# Mutations in a nanobody designed against NADH:ubiquinone oxidoreductase subunit AB1b

The target was NADH:ubiquinone oxidoreductase subunit AB1b from Euteleostomi.

Target sequence: MCRKIPSVGVLCRQYGDLPPLTLETIKERVMYVLKLYDKINPEKLQTSSHFMKDLGLDSLDQVEIIMAMEDEFGFEIPDAEAEKLMTPEEIVQYIADKKDVYE

Starting nanobody, numbered sequentially along the chain: QVQLQESGGGLVQAGGSLRLSCAASGSISSFKAMGWYRQAPGKQRELVAVIRRYGGAYADSVKGRFTISRDNAKNTVYLQMDSLRPEDTAVYYCNARKGYPRSPEYWGQGTQVTVSS

Folding the sequences together gives this model.
Amino acid sequence: MCRKIPSVGVLCRQYGDLPPLTLETIKERVMYVLKLYDKINPEKLQTSSHFMKDLGLDSLDQVEIIMAMEDEFGFEIPDAEAEKLMTPEEIVQYIADKKDVYE
Amino acid sequence: QVQLQESGGGLVQAGGSLRLSCAASGSISSFKAMGWYRQAPGKQRELVAVIRRYGGAYADSVKGRFTISRDNAKNTVYLQMDSLRPEDTAVYYCNARKGYPRSPEYWGQGTQVTVSS
């Protein structure tokens, strides 16, 4: 299946392409991963939603979410930093900082 | 082609203990994470515990009762299960993940744990 990409022209792929990294695309990808998590009600999910206080998740759920983000974005988050990430917006900001994304 | 083999399951009375082992055919130091899932009949498989290079995390339902550990020299991950309850009855599966790129995931065949009241 072929699709046009403005900066490259025609690109054919067997697997999905990811959009460029911006604050908005990082947010979109973070929210997409969270909406697929089976214990999260997507109707209650907002960027400010606290995993434990607002979404009713436990500490293992938080670790599983962090590992899903590592897989999605392709890098490791050390445990000491990971344990502080309790909302989607905190994850977005962490990834933006680590990938040097400011826009 | 990493192969994972679980052992240590069995029948135990409530309040008892079991130690599950997961032996890998290759070095476990190359995995980003290893863990234990369980699945009771008619229920969804759930993650019970995971160990990363920096330490382990546990589901709230088992925290304080279960301990995950690893022995890199033996290429084995353990799940020490104490204060067992009938609701812990399930097939327990070992899982390992290498992480990006490609992120291959490996599963064992499972070991049955049955906790009688």

All structures and binding outcomes are in silico predictions from a model's assessment of the interface, not measurements.

## The CDR2 and CDR3 loops

In trial 1, the CDR2 mutation R52N ranked lower than the starting nanobody, which remained the working design. Neither could be placed reliably on the target, so contacts could not explain the result. Asparagine is shorter than arginine and uncharged, so the loss of reach or charge may have mattered.

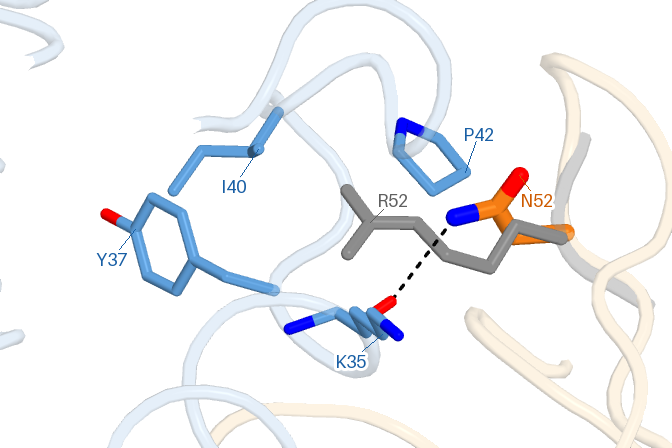
R52N near target K35, Y37, I40 and P42, with the old binder laid onto the new pose; in the close-ups, the old side chain is gray, the new one orange and target residues blue. Only one of the repeated predictions is pictured each time, with dashes for its possible hydrogen bonds; the text follows the consensus of the predictions, so the two can differ.

Trial 2 tested R52Y, and computed binding went down. The binding mode was again uncertain. Tyrosine is large and can form hydrogen bonds, which suggested that these properties alone could not replace arginine.

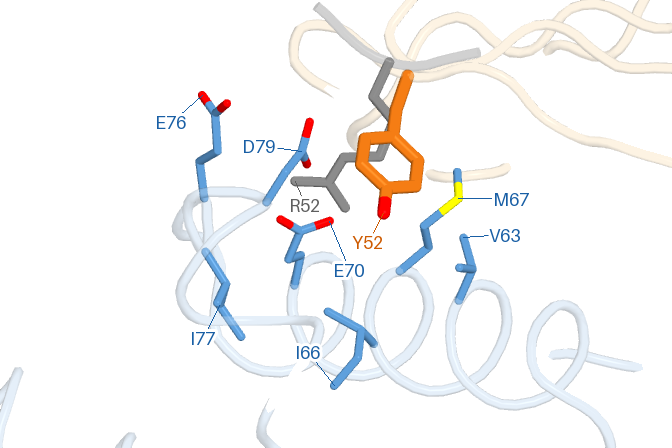
R52Y with target V63, I66, M67, E70, E76, I77 and D79.

G99Y in CDR3, tested in trial 3, left the ranking about the same and was not kept. Adding an aromatic ring where there had been no side chain still gave no dependable pose to interpret.

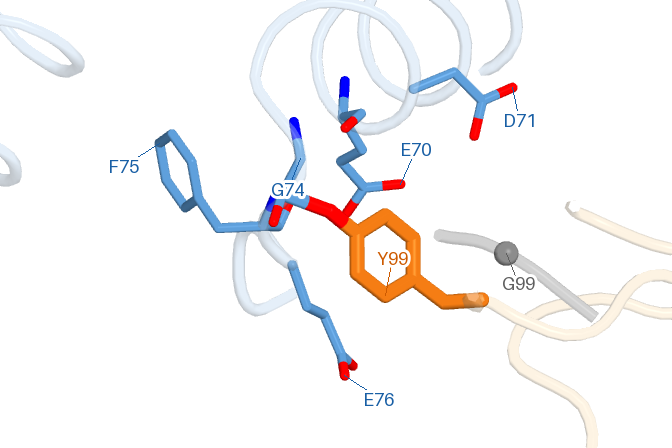
G99Y with target E70, D71, G74, F75 and E76.

Trial 4 combined V50S+R52L+S103R and was predicted to impair binding. It removed a hydrophobic side chain and a positive charge from CDR2, replacing them with serine and leucine, and added a charge to CDR3. Without a reliable pose, the effects could not be separated, and the starting sequence stayed in place.

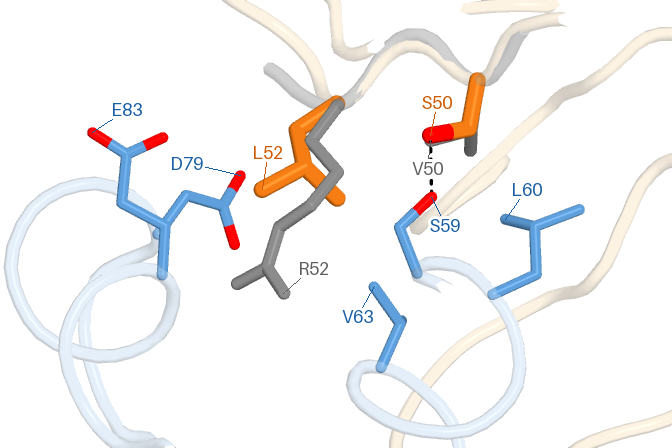
R52L and V50S near target S59, L60, V63, D79 and E83, with the old binder laid onto the new pose.

With the CDR2 mutation Y54T in trial 5, the modelled interaction got stronger. The nanobody now adopted a well-defined pose, in which T54 hydrogen-bonded to target D79 through both its backbone and its side chain. Threonine holds its hydroxyl close to the main chain, which probably let both groups engage the same aspartate in a way that tyrosine could not. The Y54T variant became the working design.

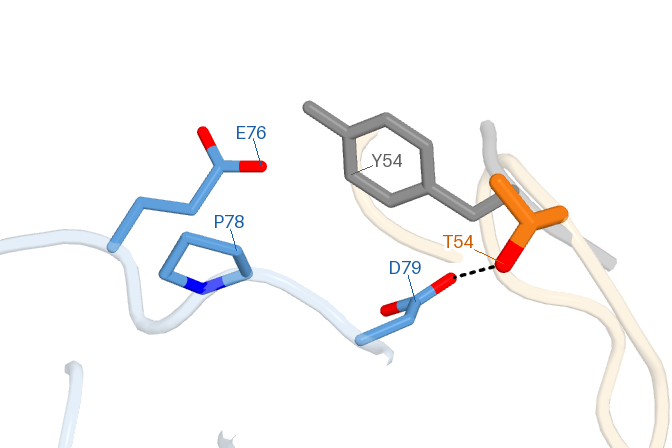
Y54T with target E76, P78 and D79.

## The target surface from D58 to D79

In trial 6, S103G in CDR3 ranked lower and was discarded. Binder S103 had formed a hydrogen bond with target D71, whereas glycine made no consistent contact. Packing between binder V50 and target V63 also disappeared. Losing the hydroxyl, or making the loop more flexible, may have altered how the nanobody sat.

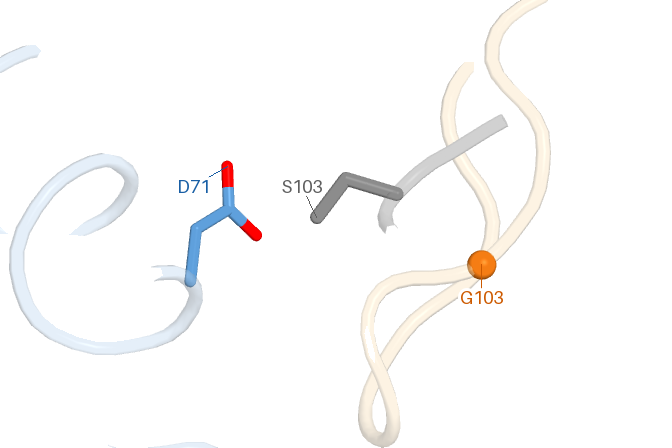
S103G with target D71.

Computed binding was essentially unchanged by Y58V in trial 7. This CDR2 tyrosine had only grazed target D58, S59 and L60, and valine still brushed S59 and L60. The ring therefore appeared to contribute little, and the working design kept Y58.

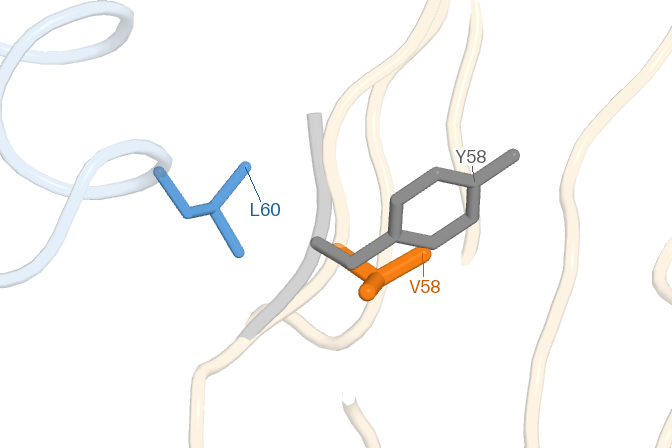
Y58V with target L60.

Trial 8 made R52L alone, and the modelled interaction got far weaker. Binder R52 had formed salt bridges with target E70 and D79, hydrogen-bonded to the backbone of I77 and rested against V63 and D79. With leucine, the pose was no longer reliable, and the mutation was dropped. Arginine's long, positively charged side chain seemed suited to linking these acidic residues, consistent with the lower ranks of asparagine and tyrosine earlier.

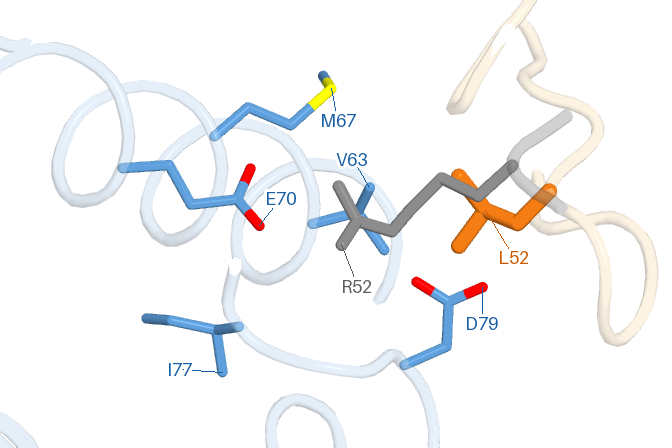
R52L with target V63, M67, E70, I77 and D79.

In trial 9, V50S was predicted to impair binding severely and was not retained. Binder V50 in CDR2 had nestled against target L60 and V63, but the serine variant had no settled placement. A small polar side chain was probably a poor partner for this hydrophobic patch.

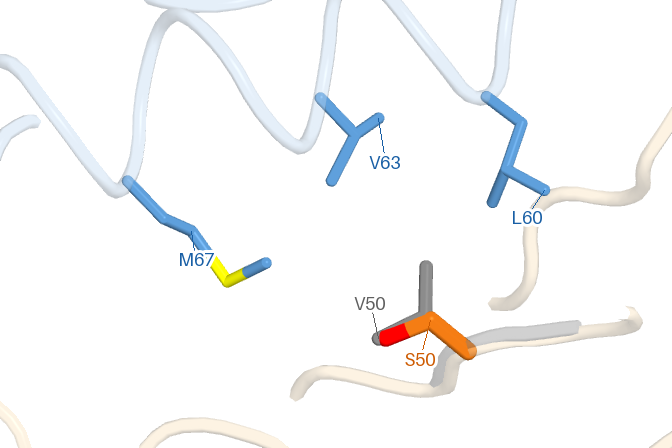
V50S near target L60, V63 and M67, with the variant laid onto the earlier design's pose.

Trial 10 introduced Y100R in CDR3, and computed binding went down. The tyrosine had lain against target G74, whereas the arginine variant could not be positioned with confidence. Glycine leaves the backbone exposed, which may suit a ring better than a flexible, charged chain. Extra positive charge was thus not automatically helpful against this acidic surface, and Y100 stayed.

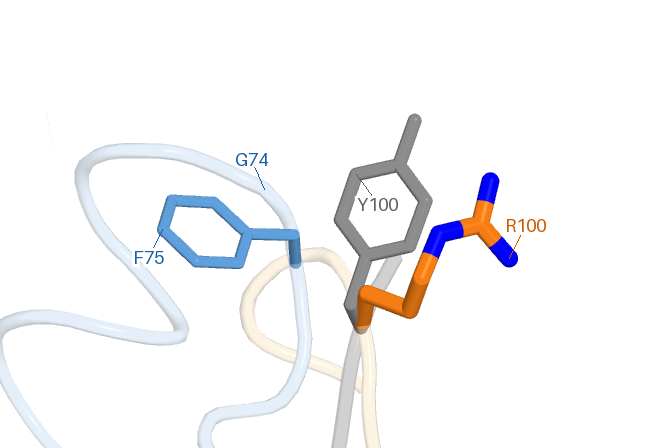
Y100R near target G74 and F75, with the variant laid onto the earlier design's pose.

## The CDR2 turn and the periphery of CDR3

G55S, in trial 11, ranked higher and entered the working design. Binder G55 had made only marginal contact with target D79, while S55 formed a hydrogen bond to it through its backbone. Serine may have favored a loop shape that directed the main chain toward the aspartate already engaged by binder T54.

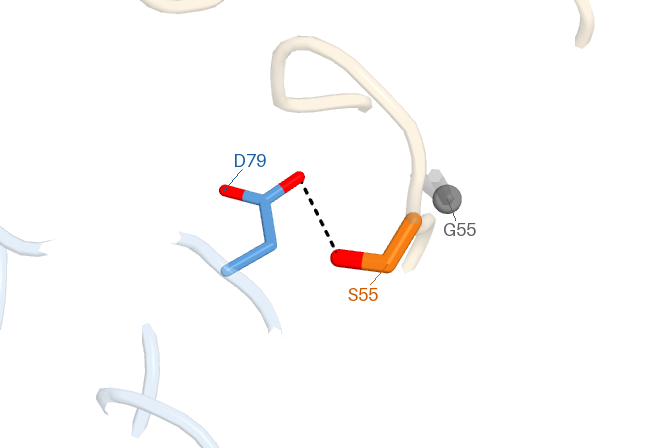
G55S with target D79.

In trial 12, R102H in CDR3 was predicted to improve binding and was carried forward. Neither arginine nor histidine contacted the target consistently, so direct contacts did not explain the gain. Elsewhere, binder K32 gained a hydrogen bond to the backbone of target M67, and binder R52 and S55 gained packing against target M67 and D79, respectively. An indirect adjustment of the fit was one possible reason.

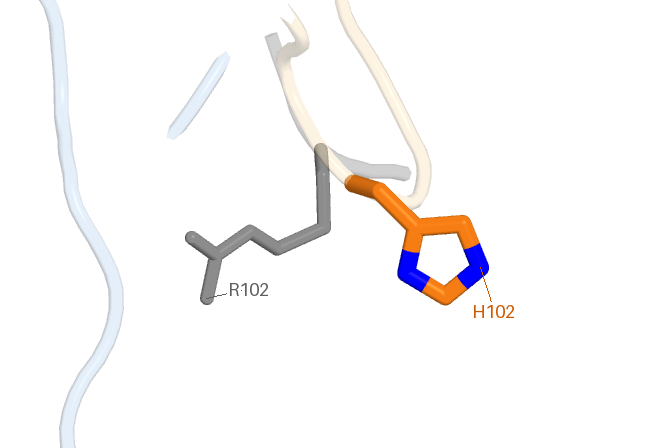
R102H, with the old binder laid onto the new pose and no target residue close enough to be drawn.

Trial 13 tested T54G+S55K+R97S, and computed binding went down sharply. Binder T54 and S55 had by then each hydrogen-bonded to target D79 through backbone and side chain, and R97 in CDR3 had formed a salt bridge with target E64. The variant lacked a trustworthy pose and was set aside. Removing the hydroxyls and the arginine plausibly loosened separate parts of the interface, but no single mutation could be blamed.

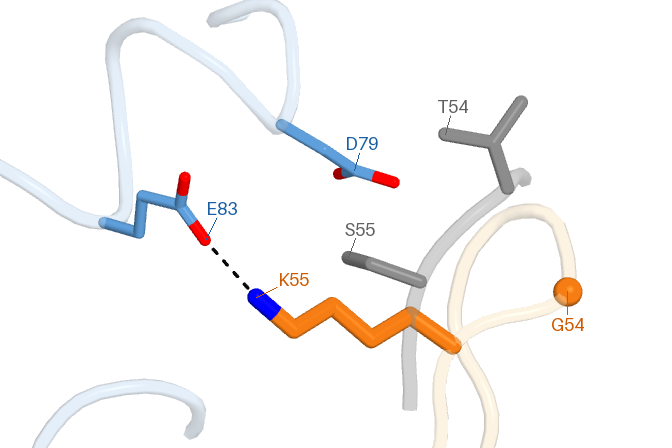
S55K and T54G with target D79 and E83.

## CDR1 and its neighboring loops at target E70 to E76

With K32R+G56S+Y58R in trial 14, the modelled interaction got stronger, and all three mutations joined the working design. In CDR1, R32 kept the salt bridges that lysine had made with target E70 and D71, but exchanged contacts with M67 for packing against E76. In CDR2, position 56 had no persistent contact before or after, and R58, like the tyrosine, only skimmed target S59 and L60.

The surrounding interface also shifted. Binder R97 gained a salt bridge with target D71, binder Y100 a hydrogen bond to the backbone of target E70, and the backbone of binder D60 a hydrogen bond to target D58. Binder R52 lost its packing against target V63 and M67, as did binder A57 against V63. The new polar contacts may have outweighed the lost packing, although no mutation was tested separately.

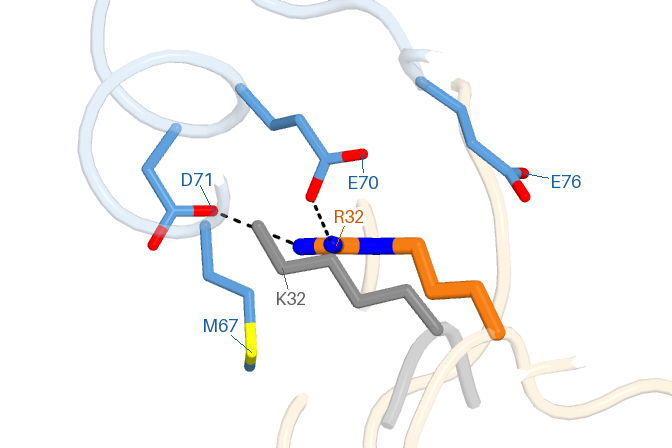
K32R with target M67, E70, D71 and E76.

In trial 15, R32Y+R53L+H102F ranked far lower and was rejected. Binder R32 had formed salt bridges with target E70 and D71. Binder R53 in CDR2 had paired with and leaned against target E76, while its backbone hydrogen-bonded to D79. H102 had made no lasting contact. The variant had no well-defined pose, and the loss of positive charge facing acidic residues was a likely cause, though a contribution from H102F could not be excluded.

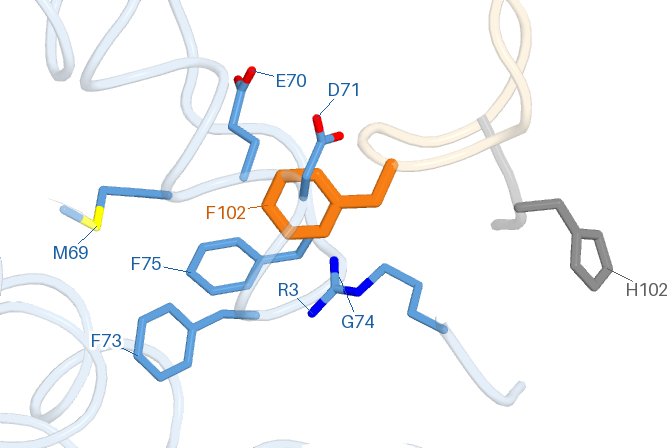
H102F near target R3, M69, E70, D71, F73, G74 and F75, with the variant laid onto the earlier design's pose.

Y100V, in trial 16, made little difference to computed binding and was not adopted. Binder Y100 had covered target E70, G74, F75 and E76, with hydrogen bonds to the backbones of E70 and D71 and to the D71 side chain. Valine lost those bonds but still lay against G74, F75 and E76. Binder P101 gained contact with target G74, and binder V50 gained contact with target M67 as binder A33 lost it. Together with Y100R, this suggested that uncharged packing mattered more here than tyrosine's hydrogen bonds, although the new contacts may have compensated.

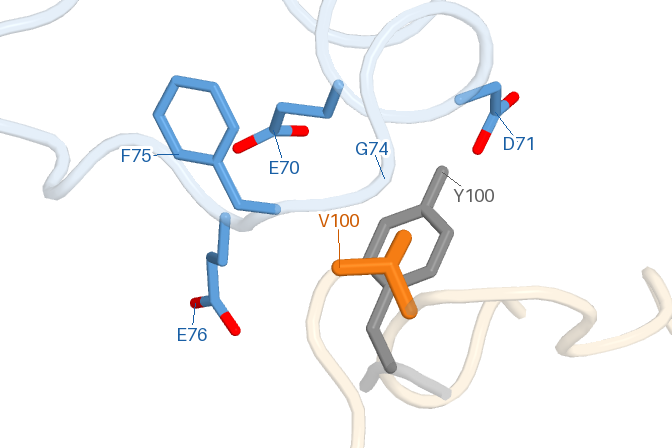
Y100V with target E70, D71, G74, F75 and E76.

## The whole interface

The best design was the one from trial 14, carrying K32R+Y54T+G55S+G56S+Y58R+R102H. It ranked far higher than the starting nanobody, and its interface was predicted with confidence.

Final sequence: QVQLQESGGGLVQAGGSLRLSCAASGSISSFRAMGWYRQAPGKQRELVAVIRRTSSARADSVKGRFTISRDNAKNTVYLQMDSLRPEDTAVYYCNARKGYPHSPEYWGQGTQVTVSS

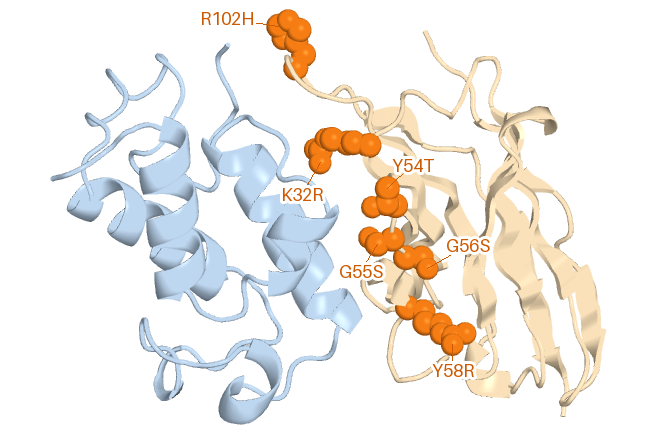
The final complex, with the target pale blue, the binder pale orange and the side chains that differ from the start as orange spheres.

The predictions favored long, positively charged side chains directed at the target's acidic residues. Binder R52 paired with target E70 and D79, R32 with E70 and D71, R53 with E76, and R97 with D71. The evidence was strongest for R52, where every replacement ranked lower; the other three were changed only in combinations.

They also favored small hydroxyl-bearing residues at binder positions 54 and 55, where threonine and serine hydrogen-bonded to target D79. Binder position 50 called for a hydrophobic side chain against target L60 and V63. Binder A33, L47 and A57 added packing nearby but were never varied. At binder position 100, either tyrosine or valine suited the target's G74 to E76 stretch, while positions 56, 58 and 102 made little direct contact.

The changes to avoid, according to the predictions, were neutral replacements for binder R52, a small polar residue at 50, a bulky tyrosine at 54, arginine at 100 and glycine at 103, along with combinations that stripped away several polar contacts at once.